# An antibody Fv at the acidic face of an OB-fold protein

The target was a tRNA/helicase-type nucleic acid binding OB-fold protein, possibly a single domain of a larger chain.

Target sequence: MSTERPTPPDGYEQFESEDPDSDVPTVELGPGDVLEGLVLDLTEGEGEYGPWYRLKIKDESRGVVRYFAKDEVKRAAASDSIEVGEQIWVAMDTDEVTLERDDGSTHDYNPTMVAFPGGD

The site was largely acidic. Strand residues L38 to E44 lay beside a stretch running from helical A77 and S79 through a loop to G85 and E86, and the tail from F116 to D120 completed the surface. Among the carboxylates sat a nonpolar patch formed by L38, L40 and V84.

Starting Fv: VH: EVQLVESGGGLVQPKGSLKLSCAASGFTFSDSVMNWVRQAPGKGLEWVARILAKRRNYATYYADSVKDRFTISRDDSQSMLYLQMNNLKTEDTAMYYCVRIAKLKYNGRIRKGLAYWGQGTLVTVSA VL: DIQMTQSTSSLSASLGDRVTISCRASQDIEKFLNWYQQKPDGTVKVLIYYANILASGVPSRFSGSGSGTDYSLTISNLEQEDIATYFCQQMYGQHYTFGGGTKLEIK

Computed backbone of the complex, before any changes:
């Protein structure tokens, strides 16, 4: 049996599915939840509602999980502020933010926060 | 085209100090993660330090061999990278390279490499 | 820090040969491993990103493989221009580290 990994011939571009990690669980954070660990991967794409970003994180308590970036995490991904191979701290705030719509109705949500190591 | 030009190398005695500079052009310097890599004569490559962009508050990282003796810094308005080297040792003798990280986007995934290198500046630490 | 070991410091081969250069990490680095070529004149370029993705402009006779702690670079159909020193380098942690290098010579 061959123990060597085959590679594509000259002139071929290797196809890699957009979700090679489909068996990695996706987590949803609730208020007060923390996701902290090493960023193993950052994946981006274009969806029906604009760009999306997904992190694969080796979390200390959950193991390896996927997380779709929201709020400040999404802004950090979009601004190229997330470094693959670096520690990240993601948390959903217990404090709610109230948005008022044009018709006078309100919507409350718990924002997601992000922090990075400050260096050596 | 990306250009990185190092300067400030020279001969210095042990326990001395030296400041290296790197002039950058051909890219948006303020968005880039910058590095110093060195190579002692006849030896391999050794990563020395890196500094992140302003959006990451210029976070810095150092190899254990230089921590607390070397300081990486940058001036985005002049597109300059610096390495302040204090308490120099003979084992710091090396060619010092200014290196920019490049990013490869493959199937929506981002990967990094030390892709753009200057020509180097030689530091010799000798009694 | 994560230590990167290239157990072979120099390697001699003939034109047209297939050579394999090994690299071992002191811990699982999740394929965050790059390969670099340093020509005799000192110039350095990246060959492989993320264990097996060829950098732009690199001939397809270069290939990378591996996962976990064990990685390799394979050069098929060796050519004169492949005389160089080859370095592996991890970007898994905050402190990037290189292997010691493998010098390739054509006999």
């Amino acid at each position: 049996m061959s123990t060597e990994r085959p590679t594509p011939p000259d002139g071929y571009e290797q196809f890699e599915s957009e979700d090679p990690d489909s068996d990695v669980p996706t987590v949803e954070l609730g208020p007060g939840d923390v996701l902290e660990g090493l960023v193993l991967d950052l994946t981006e794409g274009e969806g029906e509602y604009g760009p999306w970003y997904r992190l694969k994180i080796k979390d200390e308590s959950r193991g390896v999980v996927r997380y779709f970036a929201k709020d400040e995490v999404k802004r950090a991904a979009a601004s190229d502020s997330i470094e693959v191979g670096e520690q990240i701290w993601v948390a959903m705030d217990t404090d709610e933010v109230t948005l008022e719509r044009d018709d006078g109705s309100t919507h409350d949500y718990n924002p997601t926060m992000v922090a990075f190591p400050g260096g050596d | 085209e990306v250009q990185l030009v190092e300067s400030g190398g020279g001969l210095v005695q042990p326990k001395g100090s030296l400041k290296l500079s790197c002039a950058a052009s051909g890219f948006t310097f303020s968005d880039s993660v910058m590095n110093w890599v060195r190579q002692a004569p006849g030896k391999g490559l050794e990563w020395v330090a890196r500094i992140l962009a302003k959006r990451r508050n210029y976070a810095t990282y150092y190899a254990d061999s230089v921590k607390d003796r070397f300081t990486i810094s940058r001036d985005d308005s002049q597109s300059m990278l610096y390495l302040q080297m204090n308490n120099l040792k003979t084992e710091d003798t090396a060619m010092y390279y200014c290196v920019r990280i490049a990013k490869l986007k493959y199937n929506g995934r981002i990967r990094k490499g030390l892709a753009y290198w200057g020509q180097g500046t030689l530091v010799t630490v000798s009694a | 820090d994560i230590q990167m070991t290239q157990s072979t410091s120099s390697l001699s081969a003939s034109l047209g040969d297939r050579v394999t250069i090994s690299c071992r990490a002191s811990q699982d680095i999740e394929k965050f491993l790059n390969w670099y070529q340093q020509k005799p004149d000192g110039t350095v370029k990246v060959l492989i990103y993320y264990a097996n993705i060829l950098a732009s402009g690199v001939p397809s006779r270069f290939s990378g493989s591996g996962s976990g702690t064990d990685y390799s670079l394979t050069i098929s159909n060796l050519e004169q221009e492949d005389i160089a020193t080859y370095f592996c380098q991890q970007m898994y942690g905050q402190h990037y580290t290189f292997g010691g290098g493998t010098k390739l010579e054509i006999k």

Binder residues carry a VH or VL label here, and unlabelled residues belong to the target. Numbering is sequential along each chain and follows no antibody scheme. At the start, basic side chains in CDR-H2 and CDR-H3 paired with target acids, the VH framework met the tail, and VL covered the nonpolar patch. All structures and binding changes described were computed, and none was checked by measurement.

## 1. VH position 59

The replacement of A to S at position 59 of VH was predicted to be tolerated, with about the same rank as the start. The CDR-H2 alanine had only grazed P117, G118 and G119, whereas serine made a hydrogen bond to the G118 backbone. VL H95 meanwhile stopped packing against D120. The new bond brought no net gain, perhaps because it merely replaced bonds to water, and the starting design was retained.

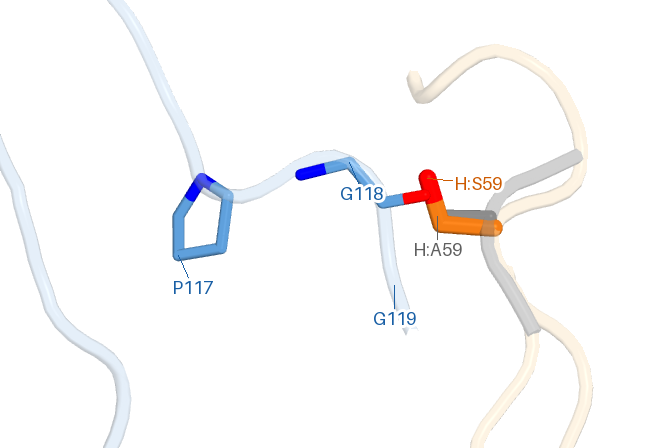
A to S at VH position 59 near target P117, G118 and G119, with the old side chain gray, the new one orange and target residues blue. Only one of the repeated predictions is pictured each time, with dashes for its possible hydrogen bonds; the text follows the consensus of the predictions, so the two can differ.

## 2. VH positions 56, 59 and 103 and VL position 52

This variant combined R to Y at position 56, A to R at position 59 and K to R at position 103 of VH with N to A at position 52 of VL. It ranked far lower and was discarded.

No reliable bound arrangement emerged, so only the former contacts could be read. VH R56 had formed a salt bridge with E86, hydrogen bonded to the S81 and P117 backbones, and packed against S81 and F116. VH K103 had paired with D80, VH A59 had skimmed the tail, and VL N52 had no lasting partner. Losing the well-connected arginine was a plausible cause, but no single replacement could be blamed.

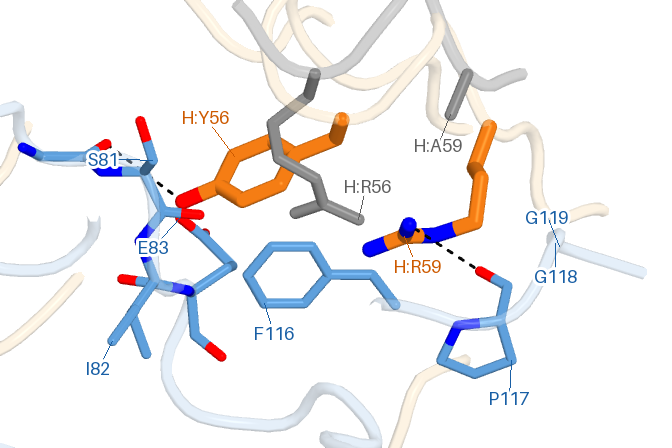
R to Y at VH position 56 and A to R at VH position 59, with target D80 to E83 and F116 to G119.

## 3. VL position 94

Changing Q to E at position 94 of VL was predicted to impair binding. The CDR-L3 glutamine had lightly touched G85, E86 and Q87. Glutamate, similar in shape, brought a negative charge close to D120, and repulsion was the likely penalty. Although VH gained packing against P20, E83 and E86, VL E30 lost its packing on L40 and VL H95 its packing on D120. Glutamine was kept.

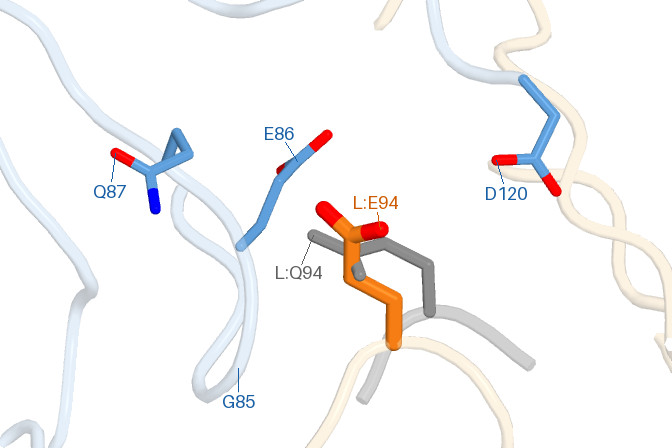
Q to E at VL position 94, with target G85, E86, Q87 and D120.

## 4. VL position 31

With K to N at position 31 of VL, the rank was essentially unchanged. Neither CDR-L1 side chain held a steady contact with the target, although VH R109 gained packing against P20. A positive charge without a partner apparently contributed little, even near an acidic surface. The replacement was not adopted.

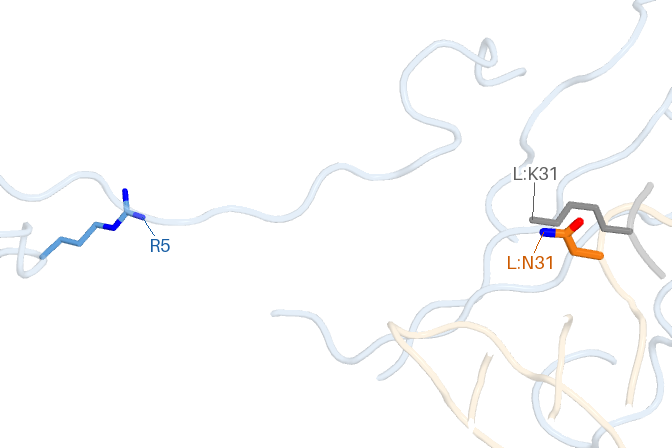
K to N at VL position 31, with target R5.

## 5. VH position 106

The replacement of Y to N at position 106 of VH was predicted to be neutral. This CDR-H3 position had no persistent target contact with either residue, which probably explained why the aromatic ring was dispensable. VL H95 again lost its packing on D120, and the starting design remained the best design so far.

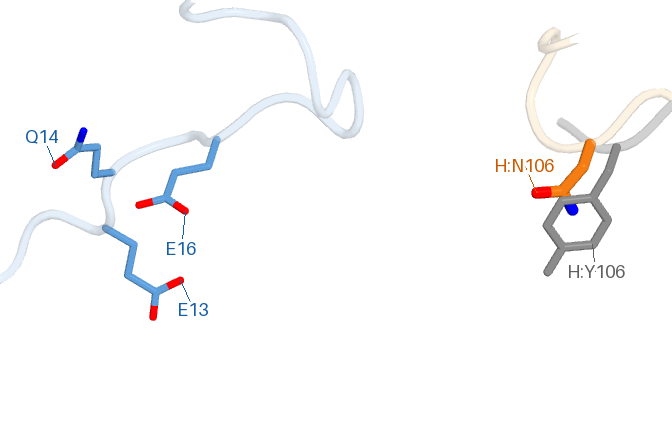
Y to N at VH position 106, with target E13, Q14 and E16.

## 6. VH position 56

A variant carrying only R to K at position 56 of VH ranked lower and was set aside. Arginine had linked S81, E86, F116 and P117, while the lysine variant could not be placed on the target with confidence. Lysine preserves the charge but lacks the flat guanidinium group, which can donate hydrogen bonds in several directions while packing against neighbours. The result suggested that this position needed that geometry as well as the charge.

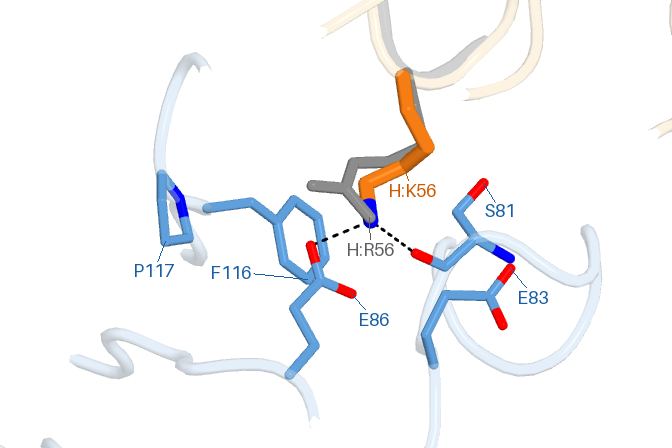
R to K at VH position 56, with target S81, E83, E86, F116 and P117.

## 7. VH position 110

Replacing I to R at position 110 of VH was predicted to improve binding. The CDR-H3 isoleucine had made only glancing contact with L42, E44 and V84. Arginine formed salt bridges with E44 and D80, hydrogen bonded to the A77 backbone and packed against L42, while its main chain bonded to that of L42. Its length and charge appeared to suit a spot flanked by acids, tying the target's strand to the helix and loop. This variant became the best design so far.

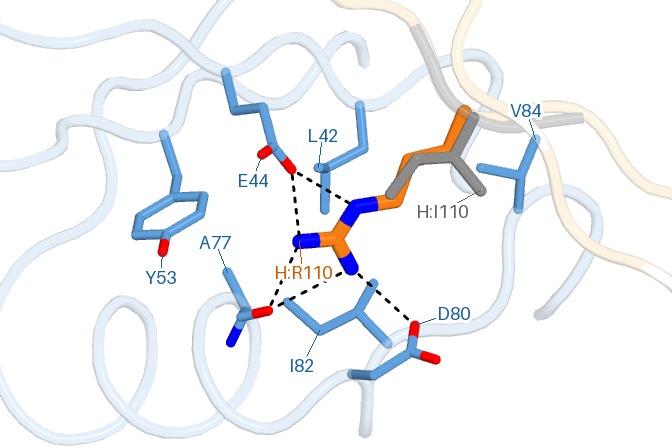
I to R at VH position 110, with target L42, E44, A77 and D80 among the residues drawn.

## 8. VH position 109

Next came R to S at position 109 of VH, which ranked higher still and was carried forward. The arginine had formed salt bridges with D19, D21 and D41 and packed against P20 and D41, but it also lay near the target's positively charged R54. Serine made hydrogen bonds to D41 and T43 instead. Relief of repulsion, together with a short hydroxyl group well placed against the strand, may have outweighed the lost ion pairs.

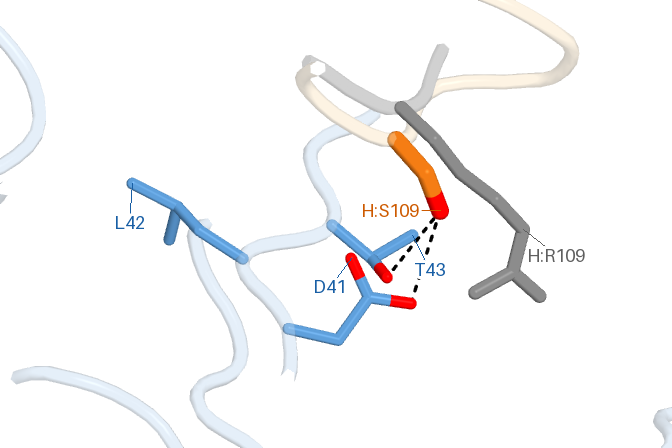
R to S at VH position 109, with target D41, L42 and T43 and the old binder laid onto the new pose.

## 9. VL position 92

The replacement of Y to V at position 92 of VL was predicted to be advantageous. In CDR-L3, tyrosine had packed against L38 and L40, and valine packed against L38 and G85. A compact branched side chain may have fitted more closely beside the glycine, although the contacts alone did not establish why it was favored. Valine joined the best design so far.

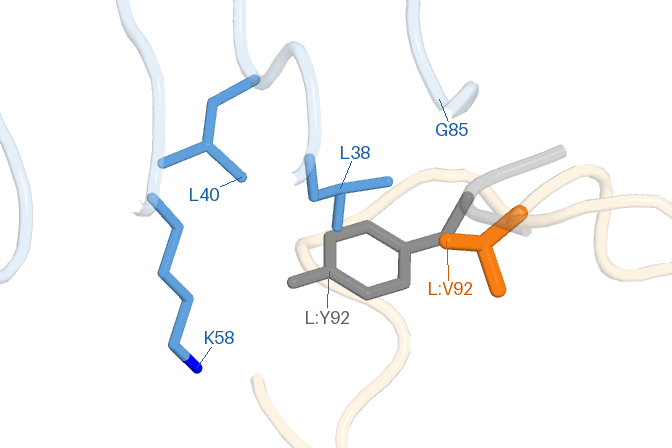
Y to V at VL position 92, with target L38, L40, K58 and G85.

## 10. VL position 96

Changing Y to D at position 96 of VL left the rank about level. Tyrosine had only brushed E83, and aspartate made no steady contact. Unlike the glutamate at VL position 94, this acid showed no close approach to a target carboxylate, which may have spared it a penalty. Tyrosine was retained.

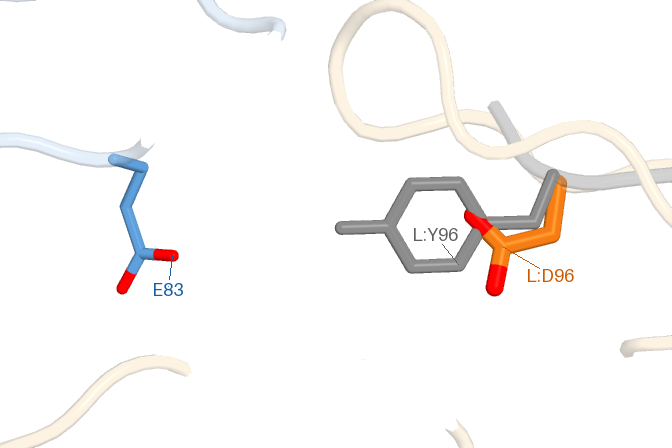
Y to D at VL position 96, with target E83.

## 11. VL position 28

The replacement of D to L at position 28 of VL was predicted to be tolerated. Both CDR-L1 side chains made only marginal contact with K58, and VL H95 lost its packing on D120. The position seemed too peripheral for either charge or hydrophobicity to matter much, and the best design so far stayed unchanged.

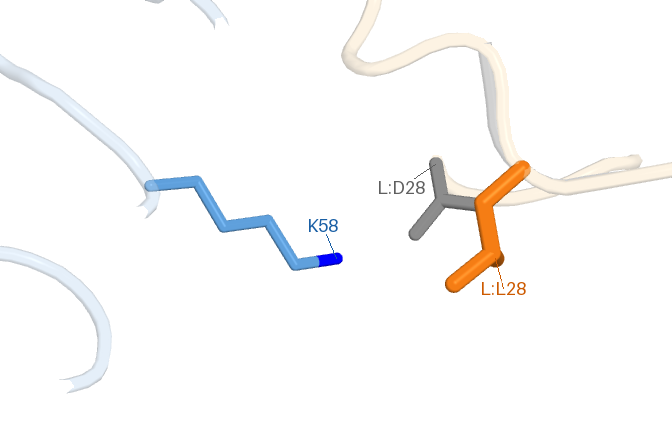
D to L at VL position 28, with target K58.

## 12. VH position 111 and VL positions 30, 55 and 94

This variant joined R to I at position 111 of VH with E to Y at position 30, A to G at position 55 and Q to N at position 94 of VL. Together they were predicted to improve binding, and all were carried forward.

VL E30 had packed against L40 and formed a salt bridge with K58. Tyrosine gave up that bridge but spread across L38, L40 and K58. VH I111 had no steady contact, so the former arginine's bridge to D41 also disappeared. VL position 55 stayed out of contact, and VL N94 grazed D120 where glutamine had grazed both P117 and D120. Elsewhere, VH A59 gained packing on G118 and VL H95 lost it on D120. Broader coverage of the nonpolar patch was a reasonable explanation, but no variant isolated the tyrosine.

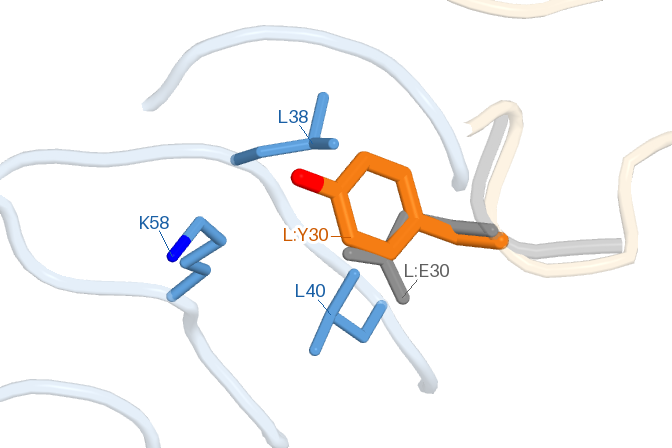
E to Y at VL position 30, with target L38, L40 and K58.

## 13. VH positions 56 and 109 and VL positions 30 and 93

The replacements were R to L at position 56 and S to T at position 109 of VH, with Y to I at position 30 and G to Y at position 93 of VL. The combination was predicted to be damaging and was not kept.

VH L56 still packed against S81 and F116 but lost the arginine's polar bonds. VH T109 only grazed D41, without serine's hydrogen bonds, and VL I30 covered L40 alone. VL Y93 preserved the main-chain bond to G85, adding another to E86 and packing against L38 and Q87. VH R50 gained bridges to E83 and E86, and VH Y61 bonded to the P117 backbone, but CDR-H3 lost contacts with D80 and E44. The losses apparently outweighed the gains, though their individual shares were unknown.

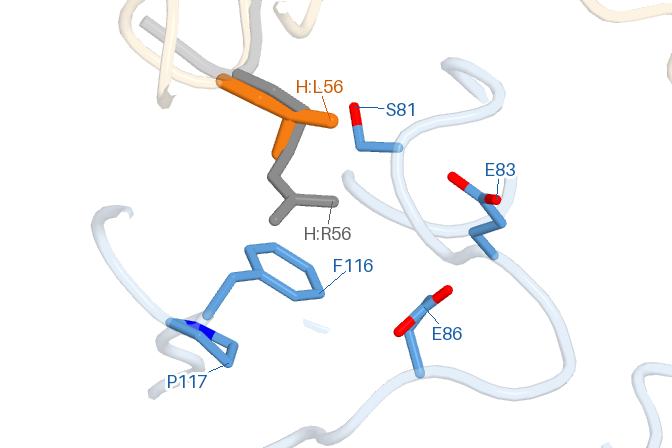
R to L at VH position 56, with target S81, E83, E86, F116 and P117.

## 14. VH positions 55, 56 and 108 and VL position 32

Here R to F at position 55, R to L at position 56 and G to R at position 108 of VH accompanied F to V at position 32 of VL. The variant ranked far below the best design so far and was dropped.

VH F55 kept the packing on D80 and S81 but lost the D80 salt bridge and the hydrogen bonds to the S79 and D80 backbones. VH L56 retained only packing on F116. VH R108 kept the main-chain bond to E44 and added packing there. VL V32 scarcely reached L40, whereas phenylalanine had covered L40, V84 and G85. VH K112 also stopped packing on V84, while VL Y50 began to, and VH R50 paired with E86. Weakening polar and nonpolar anchors together probably accounted for the large decline.

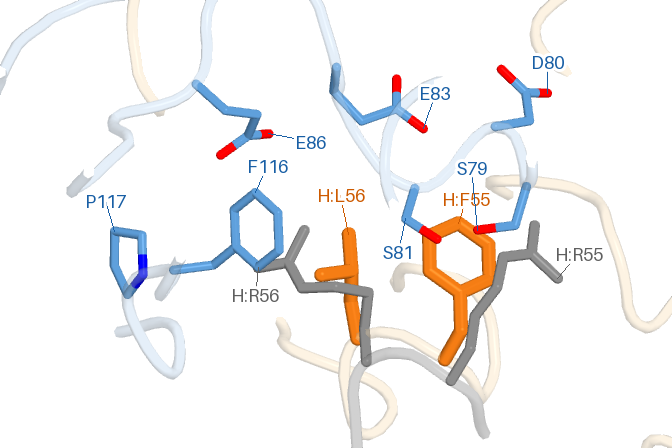
R to L at VH position 56 and R to F at VH position 55, with target S79, D80, S81, E86 and F116 among the residues drawn.

## 15. VL position 32

The replacement of F to Y at position 32 of VL was predicted to impair binding. Tyrosine still packed against L40 and V84 and added a hydrogen bond to the L40 backbone. However, packing on G85 was lost, as was that of VH K112 on V84. Accommodating the hydroxyl may have shifted the ring at a cost the new bond did not repay. Phenylalanine was kept.

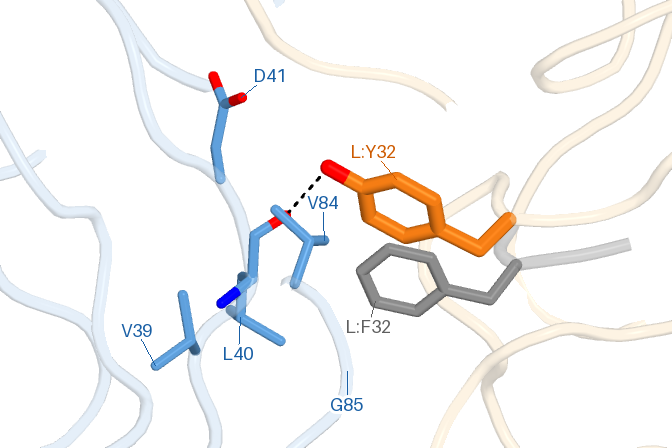
F to Y at VL position 32, with target V39, L40, D41, V84 and G85.

## The final design and the target's preferences

The best design overall was variant 12, which ranked far higher than the start and had a confidently predicted interface. It carried S109, R110 and I111 in VH, and Y30, G55, V92 and N94 in VL.

Final Fv: VH: EVQLVESGGGLVQPKGSLKLSCAASGFTFSDSVMNWVRQAPGKGLEWVARILAKRRNYATYYADSVKDRFTISRDDSQSMLYLQMNNLKTEDTAMYYCVRIAKLKYNGSRIKGLAYWGQGTLVTVSA VL: DIQMTQSTSSLSASLGDRVTISCRASQDIYKFLNWYQQKPDGTVKVLIYYANILGSGVPSRFSGSGSGTDYSLTISNLEQEDIATYFCQQMVGNHYTFGGGTKLEIK

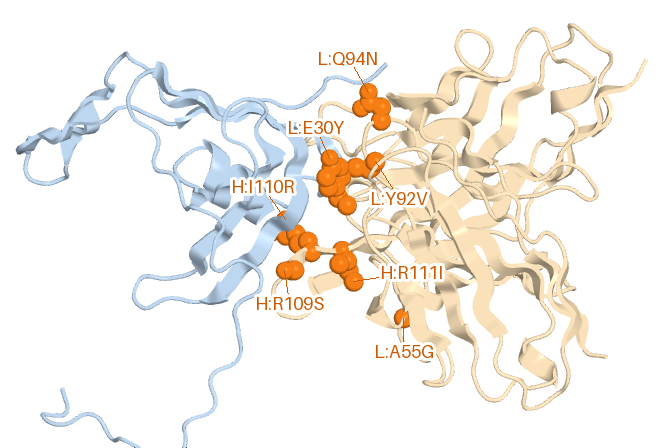
The whole final complex, with the target pale blue, the binder pale orange and side chains that differ from the start as orange spheres.

The predictions favored basic side chains with well-placed partners: VH R55 at D80, VH R56 between E86 and the S81 and P117 backbones, and VH R110 between E44 and D80. VH K103, K105 and K112 supplied further salt bridges, though their individual worth was untested. At VH position 109, serine facing D41 and T43 was preferred to arginine. Main-chain hydrogen bonds to L42, E44, G85 and D120 completed the polar framework.

Over L38, L40, V84 and G85, the predictions favored close nonpolar packing from VL F32 and V92, with VL Y30 as part of a favorable combination. They argued against replacing VH R56, even with lysine, placing an acid beside D120, bringing a positive charge near the target's R54, or adding a hydroxyl to the ring at VL position 32.